The target is hydrogenase maturation factor HypB from bacteria.

Target sequence: MKVKIVQSLLQGNDVIANSLREEFKRKGIFVFNIISSPGAGKTTLLENFAKIIIGRLKVGVIVGDIEDSVDAQRIESSGVKTIQLNTKGACHLDAGMIKTALIDFDVDNLDLLIIENVGNLVCPSDFDLGEDMKIVVLSTTEGDDKPKKYPGTFFKADAVIINKIDLLDFTNFSLEKAKNDIKTINYKAKIFEISAVKPETLYDFANFILDKVRWKKSLVF

Starting minibinder: GSDRLMRQIEDLMEQTDDQMKIFQLYQMLKMMEHLKRVVEAEGVSPESEARARIVRDPYDELKREIQ

Here is the predicted structure of the unmutated complex.
């Protein structure tokens, strides 16, 4: 039965994810896993977010991609340590891939590890990577129907970034509908309205992440 | 009720080989399991009823796409 196959796959993943989580906790590293459809602006968002925080946090980025891309190069040009993982056709990263990456990607002195997941809004949300926070990016250009179409993804989100708000007037996207649908699915999700190309719209999100990093560091004895 | 929809989701998973649809249905199944636990602990509410509809609508759409 396919339910049991998926359950077994995820159980195996969770063993590794729990080991990663313990390592990140011991080292005081805050980890977020960012998920979106292709073209939602996830890479531009991370590039400009990195520019805001590079002088305040030591940041590393793991980029998942089905094939080689320019995403890692763009993020690395912002001054953050970056590695790209090829998922070899998988629509998601799994904890085993993260564990393998950490063999060659030293995270010992990081404050923040960002996992930029494969450009897929559905598959990645089931796979625990040892992260503290799952962040979903929804762009105004892809439509306000996505929370109701893919409720499982938004149900698991700790935060949702509605990106490309500068394009609202050129779309049929309703912020009110999107936010209401997200809150109906997951009332605890924190929602940010961002234009990744306008740095001032990133400050609330950046401060939110800084607070989470500071809190996690305070737990290291 | 919720048990019927959960069985329907499991059955629909057996009718497709599309990886994304399989994960999408699995996520909806896990949402229903969570909702069942909340209702058992806290009772039915307008919020729990709205959440149940949120799973039903995409299930109906996926059923049409797969069948």
């Amino acid at each position: 039965m396919k339910v049991k196959i998926v359950q077994s796959l995820l159980q195996g993943n969770d063993v590794i994810a729990n080991s990663l989580r313990e390592e990140f906790k011991r080292k005081g590293i805050f980890v977020f896993n960012i998920i979106s459809s292709p073209g939602a602006g996830k890479t531009t968002l991370l590039e400009n977010f990195a520019k805001i925080i590079i002088g305040r946090l030591k940041v590393g980025v793991i980029v998942g991609d089905i094939e080689d891309s320019v995403d890692a190069q763009r993020i690395e040009s912002s001054g953050v340590k970056t590695i790209q993982l090829n998922t070899k056709g998988a629509c998601h990263l799994d904890a085993g891939m993260i564990k393998t990456a950490l063999i060659d990607f030293d995270v010992d002195n990081l404050d923040l590890l960002i996992i930029e997941n494969v450009g897929n809004l559905v598959c990645p949300s089931d796979f625990d990577l040892g992260e503290d926070m799952k962040i979903v990016v929804l762009s105004t250009t892809e439509g306000d129907d996505k929370p109701k179409k893919y409720p499982g993804t938004f149900f698991k989100a700790d935060a949702v970034i509605i990106n490309k708000i500068d394009l609202l007037d050129f779309t049929n996207f309703s912020l009110e509908k999107a936010k209401n649908d997200i809150k109906t699915i997951n009332y605890k999700a924190k929602i940010f309205e961002i234009s990744a190309v306008k740095p001032e719209t990133l400050y609330d999100f950046a401060n939110f992440i800084l607070d989470k990093v500071r809190w996690k560091k305070s737990l290291v004895f | 009720g919720s048990d019927r929809l959960m069985r329907q989701i499991e059955d629909l998973m057996e009718q497709t080989d599309d990886q994304m649809k399989i994960f999408q249905l699995y996520q909806m199944l896990k949402m229903m399991e969570h909702l069942k636990r909340v209702v058992e602990a806290e009772g039915v509410s307008p919020e729990s009823e709205a959440r149940a509809r949120i799973v039903r609508d995409p299930y109906d759409e996926l059923k049409r796409e797969i069948q």

Every structure and binding outcome here is computed rather than measured.

Problem: In round 1, binder Met20, on helix 2, rests against target Val122, Cys123 and Tyr150. Does Met20Glu weaken or strengthen the starting design's grip?

Solution: Neither; the predicted grip is essentially unchanged. Glutamate leaves Tyr150 but hydrogen-bonds to target Asn120, apparently an even trade. The start remains the incumbent, the best design so far, on which each round builds.

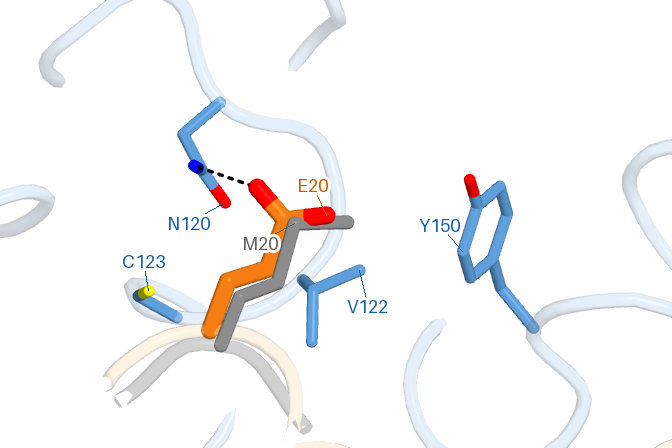
Met20Glu near target Asn120, Val122, Cys123 and Tyr150, with the old side chain gray, the new one orange and target residues blue. Here and below, any dashes link polar atoms that lie close in one sampled model; some don't hold up in repeat predictions, and the text doesn't count them.

Problem: Binder Met31 (helix 2) covers target Pro151, Gly152 and Phe155, while binder Pro58 (helix 3) also meets Pro151. What happens to binding with Met31Arg/Pro58Gln?

Solution: Predicted binding stays put, as does the incumbent. Arg31 keeps only Pro151, while Gln58 adds a hydrogen bond to the backbone of target Lys148, so a loss and a gain may cancel.

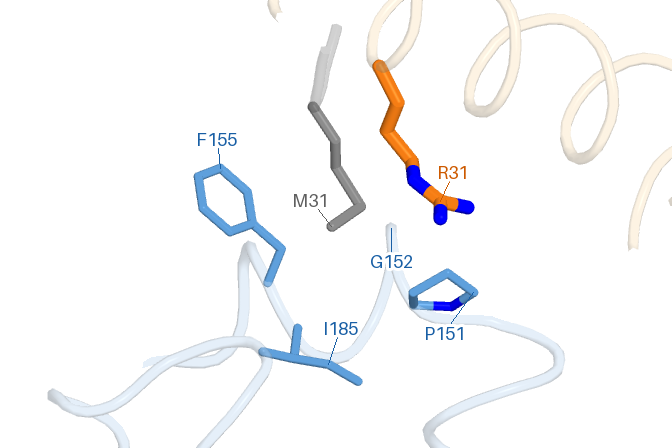
Met31Arg beside target Pro151, Gly152 and Phe155.

Problem: Binder Glu14 (helix 1) touches target Met1 and Lys2, hydrogen-bonding to the latter's backbone. Binder Ile54 (helix 3) meets target Pro151, Thr184 and Ile185. True or false: Glu14Asn/Ile54Met changes binding very little.

Solution: True, by prediction, so the incumbent stands. Asn14 preserves the hydrogen bond, and Met54 exchanges Pro151 for target Lys148 and Asp181. Both seem adequate stand-ins.

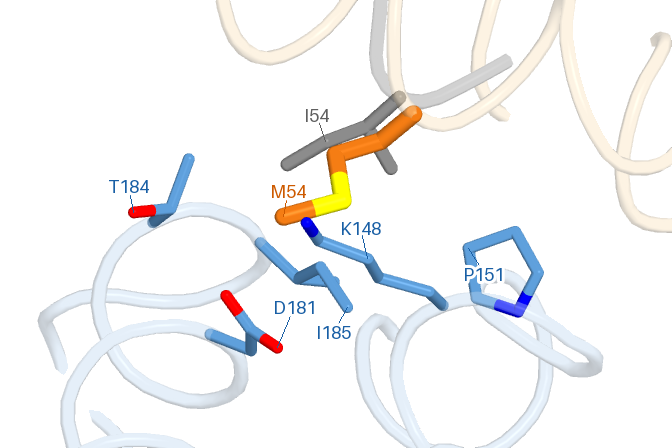
Ile54Met among target Lys148, Pro151, Asp181, Thr184 and Ile185.

Problem: Binder Gln27 (helix 2) hydrogen-bonds to target Ser125, Asp126 and the backbone of Val122, a residue Met20 also touches. Does Met20Glu/Gln27Met make the binder less sticky?

Solution: No, it is modelled as about equally sticky, and the incumbent stays. Glu20 again reaches target Asn120. Met27 forfeits the hydrogen bonds but lies against target Asp126, Gly152 and Lys156, packing that may compensate.

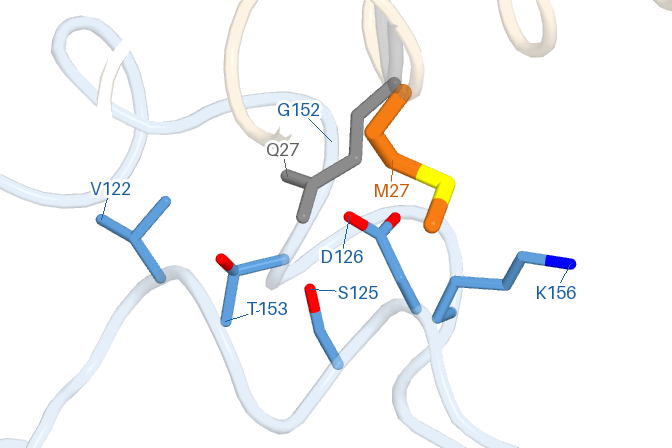
Gln27Met near target Val122, Ser125, Asp126 and Lys156.

Problem: On binder helix 2, Ile22 leans on target Lys2, and Lys30 grazes target Gln7. Does Ile22Lys/Lys30Ala improve complementarity?

Solution: No, predicted binding worsens, and the pair is dropped. Lys22 puts positive charge beside target Lys2, binder Met13 and Glu14 lose their hydrogen bonds to that residue, and Ala30 makes no lasting contact. Repulsion is a plausible cause, though neither mutation is tested alone.

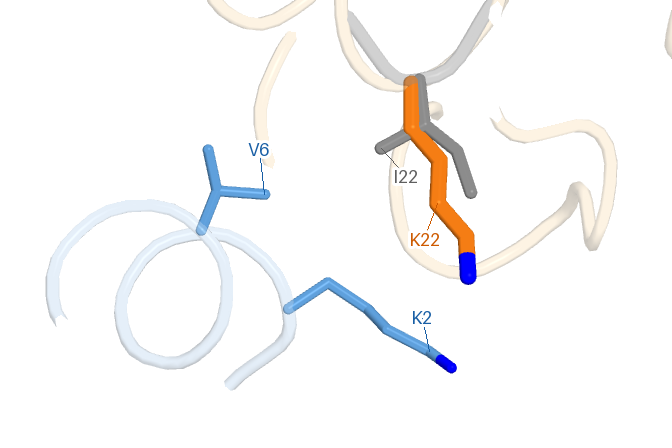
Ile22Lys beside target Lys2 and Val6.

Problem: Binder Arg51 (helix 3) hydrogen-bonds to the backbone of target Ile185. Does Arg51Phe tend to improve or spoil binding?

Solution: It improves predicted binding, and this variant becomes the incumbent. The ring settles against target Phe155 and Ile185. That greasy patch probably gains more from a nonpolar cover than from a hydrogen bond that water could also supply.

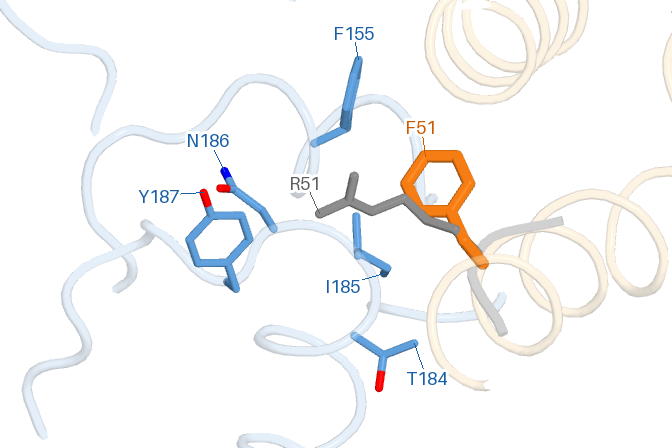
Arg51Phe near target Phe155, Thr184 and Ile185.

Problem: Binder Phe23 (helix 2) contacts target Cys123 and Phe127, while Gln27 hydrogen-bonds to target Val122, Ser125 and Asp126. Does Phe23Asn/Gln27Met weaken or strengthen the grip?

Solution: It weakens the predicted grip and is discarded. Asn23 only skims the target, and Met27 again packs without hydrogen bonds. Since Gln27Met is tolerated in round 4, the missing aromatic ring is the likelier cause.

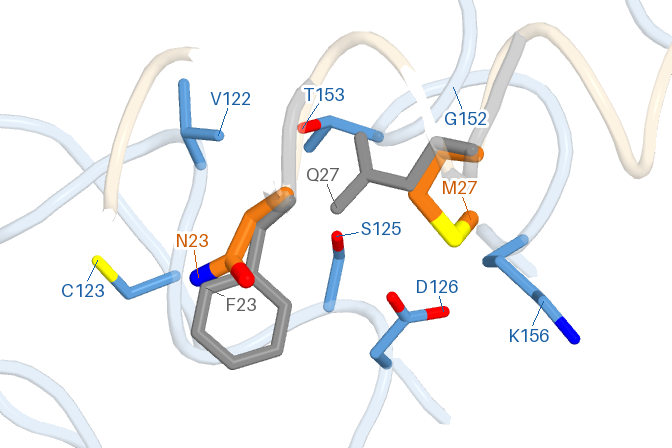
Phe23Asn/Gln27Met near target Cys123, Ser125, Asp126 and Lys156.

Problem: On binder helix 2, Met20 now touches target Val122 and Tyr150, and Leu29 meets target Val3. What happens to binding with Met20Val/Leu29Ser?

Solution: Computed binding holds steady, leaving the incumbent in place. Val20 sits against target Val122 and Cys123, while Ser29 loses touch with the target, suggesting that leucine's contact is dispensable.

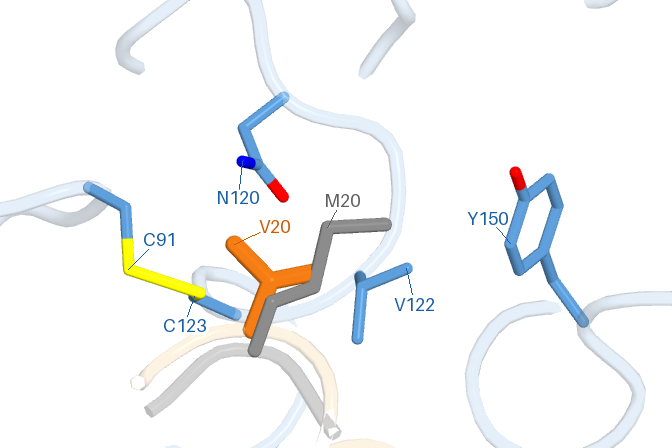
Met20Val beside target Val122, Cys123 and Tyr150.

Problem: Binder Glu14 holds target Met1 and Lys2, and binder His34 (helix 2) rests on target Phe155. True or false: Glu14Arg/His34Asn changes binding very little.

Solution: False; predicted binding deteriorates sharply, and the incumbent stays. Asn34 still reaches Phe155, but Arg14 loses the backbone hydrogen bond and nearly all contact. Arginine may be unwelcome beside the positive Lys2, although His34Asn could share the blame.

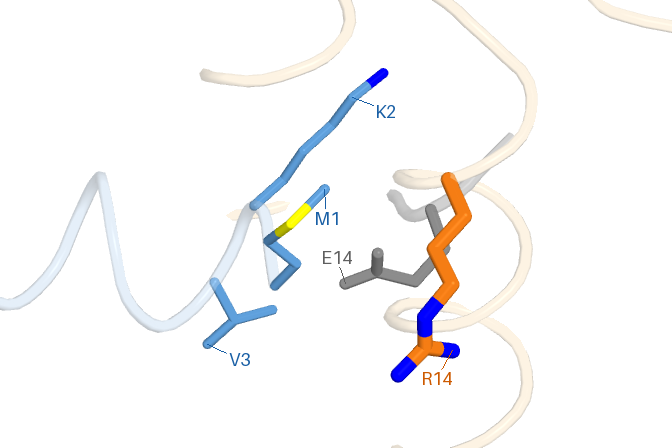
Glu14Arg beside target Met1, Lys2 and Val3.

Problem: Binder Met31 spans target Pro151 and Phe155. Does Met31Thr make the binder less sticky?

Solution: Yes, far less sticky in the prediction, so it is set aside. Thr31 has no stable contact with the target. Its short, branched side chain probably cannot reach the nonpolar surface, and new contacts elsewhere do not make up the loss.

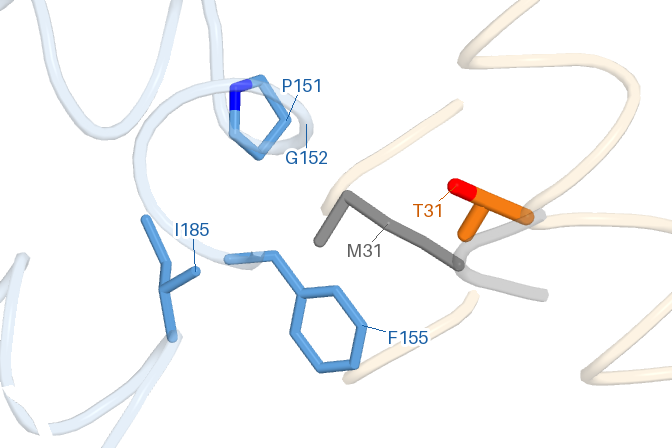
Met31Thr near target Pro151, Phe155 and Ile185.

Problem: Met31Gly removes the same binder side chain from target Pro151 and Phe155 altogether. Does that improve complementarity?

Solution: No, modelled binding worsens greatly, and Met31 stays. Glycine merely brushes Phe155 and may also loosen the helix. With the long arginine tolerated in round 2, albeit alongside another mutation, reach looks like the main requirement here.

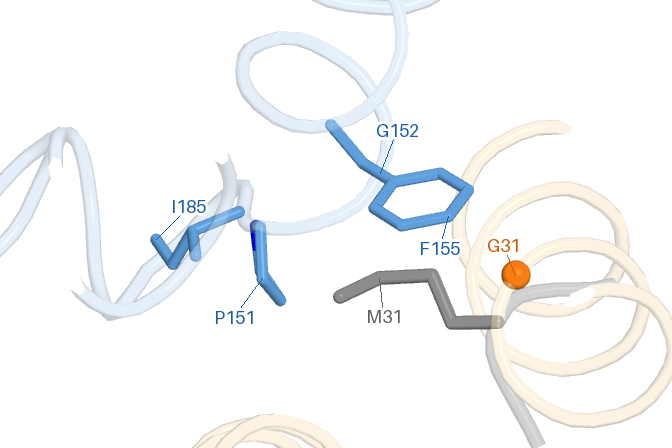
Met31Gly near target Pro151, Gly152 and Phe155.

Problem: Binder Glu14 contacts target Met1 and Lys2, and binder Met20 contacts target Val122 and Tyr150. Does Glu14Asp/Met20Glu tend to improve or spoil binding?

Solution: The prediction suggests neither, and the incumbent holds. Asp14 hydrogen-bonds to the backbones of both Met1 and Lys2, and Glu20 finds target Asn120 again. Position 14 seems content with a shorter hydrogen-bond acceptor.

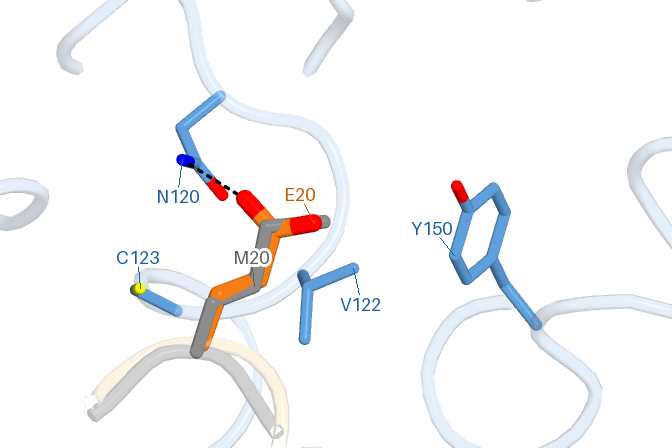
Met20Glu beside target Asn120, Val122 and Cys123.

Problem: On binder helix 2, Gln24 lies against target Val122 and Tyr150, and His34 against target Phe155. Does Gln24Glu/His34Tyr weaken or strengthen the grip?

Solution: Neither; the expected grip is much the same, so the pair is not kept. Both residues retain their partners, plausibly because glutamate matches glutamine's shape and tyrosine supplies another flat ring.

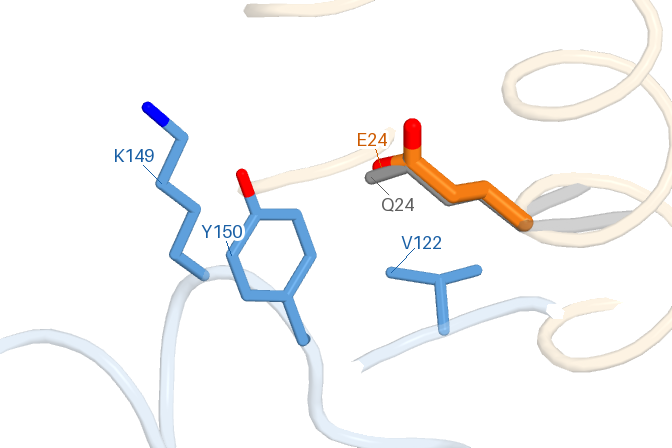
Gln24Glu near target Val122, Lys149 and Tyr150.

Problem: Binder Ser2 (helix 1) has no regular contact with the target, while binder Pro58 touches target Pro151. What happens to binding with Ser2Ile/Pro58Arg?

Solution: Predicted binding increases, and both mutations join Arg51Phe in the incumbent. Arg58 keeps Pro151, lies along target Lys149 and hydrogen-bonds to its backbone; Ile2 stays off the interface. The added contacts may explain the gain, as might removing a proline from a helix, but neither mutation is isolated.

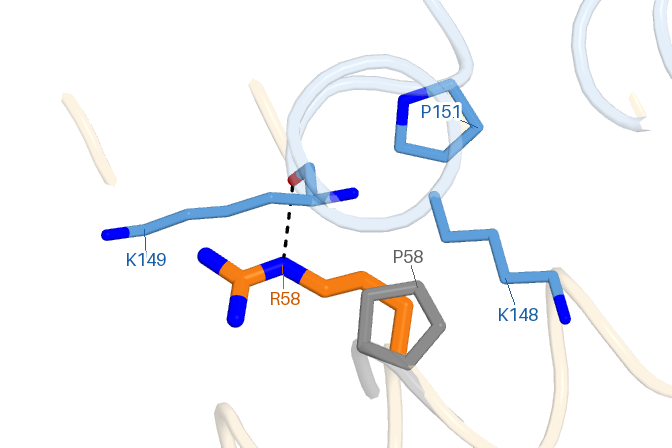
Pro58Arg beside target Lys148, Lys149 and Pro151.

Problem: In this incumbent, binder Met20 touches target Asn120, Val122 and Cys123. True or false: Met20Ile changes binding very little.

Solution: True, as computed, and the incumbent remains. Ile20 keeps only Val122, further evidence that the precise packing at this position matters little.

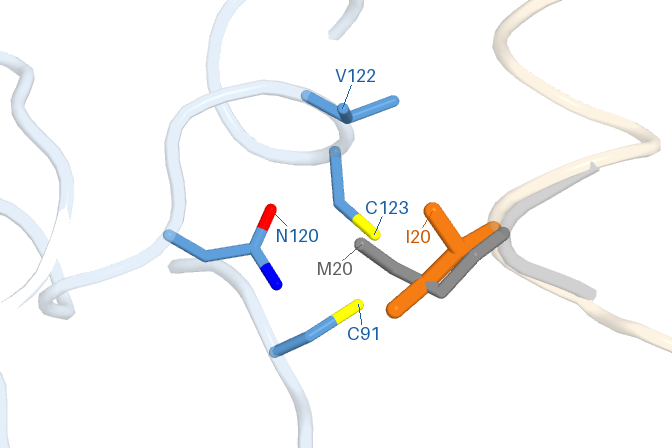
Met20Ile near target Asn120, Val122 and Cys123.

Problem: Binder Tyr26 (helix 2) lies across target Val6, Gln7 and Leu10, and Gln27 hydrogen-bonds to target Val122, Ser125 and Asp126. Does Tyr26Gln/Gln27Glu improve complementarity?

Solution: No, predicted binding worsens, and neither mutation is kept. Gln26 scarcely reaches Gln7. Glu27 forms a salt bridge with target Lys156, but loses the hydrogen bonds and sits near the negative Asp126. Lost aromatic packing and repulsion could both contribute.

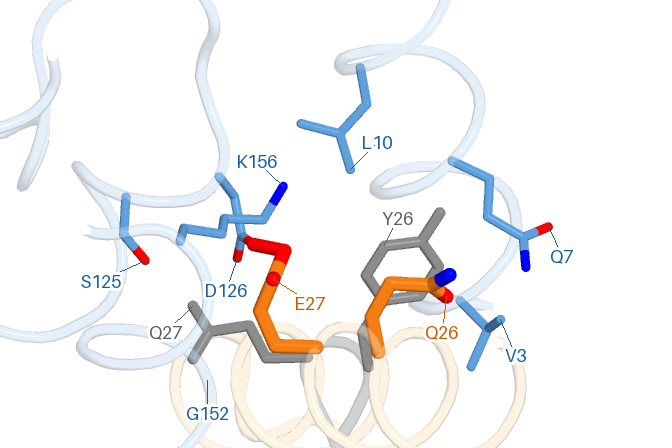
Tyr26Gln/Gln27Glu near target Gln7, Leu10, Asp126 and Lys156.

Problem: Binder Tyr26 covers target Val6, Gln7 and Leu10, and binder Arg58 engages target Lys149 and Pro151. Does Tyr26Ser/Arg58Asp make the binder less sticky?

Solution: Yes, predicted binding falls steeply, and the incumbent stands. The binder cannot be placed reliably on the target, so contacts cannot explain the result. Giving up both the ring and arginine's hydrogen bond may simply be too much.

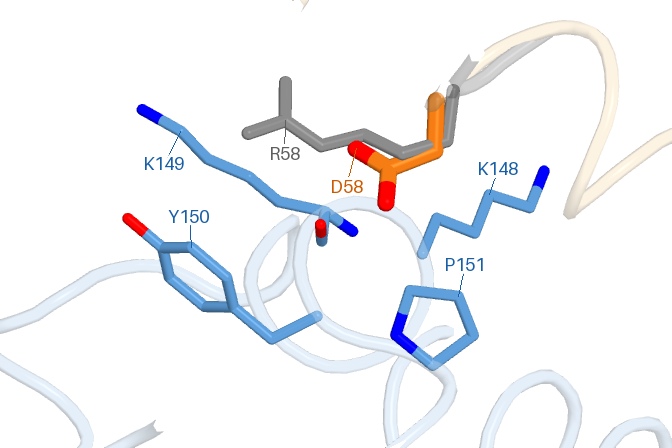
Arg58Asp with target Lys148, Lys149, Tyr150 and Pro151.

The best design overall carries Ser2Ile/Arg51Phe/Pro58Arg and is predicted to bind far better than the start, with a confidently modelled interface.

Final sequence: GIDRLMRQIEDLMEQTDDQMKIFQLYQMLKMMEHLKRVVEAEGVSPESEAFARIVRDRYDELKREIQ

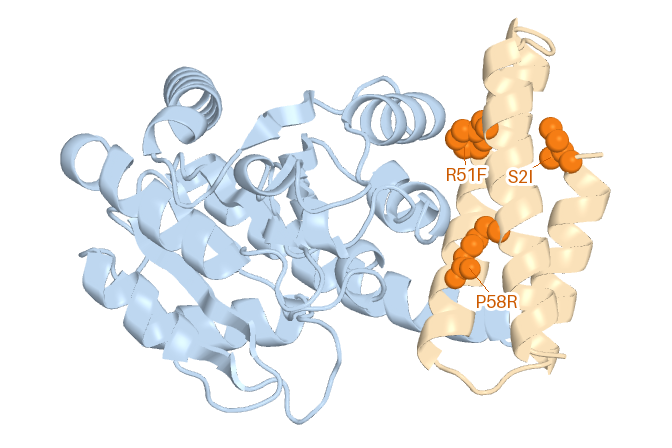
The final complex, with the target pale blue, the binder pale orange and the side chains of Ser2Ile/Arg51Phe/Pro58Arg as orange spheres.

The predictions favor a binder that covers the target's nonpolar Pro151, Phe155 and Ile185, using a long side chain at position 31 and phenylalanine at 51. Paired mutations suggest, less firmly, aromatic rings at binder positions 23 and 26, a hydrogen-bond acceptor at 14 for the backbone of target Lys2, and arginine at 58 for the backbone of target Lys149. Binder position 20 accepts varied side chains, and 27 takes glutamine or methionine. The clearest thing to avoid is a short residue at 31. Positive charge near target Lys2 and negative charge near target Asp126 also look unfavorable.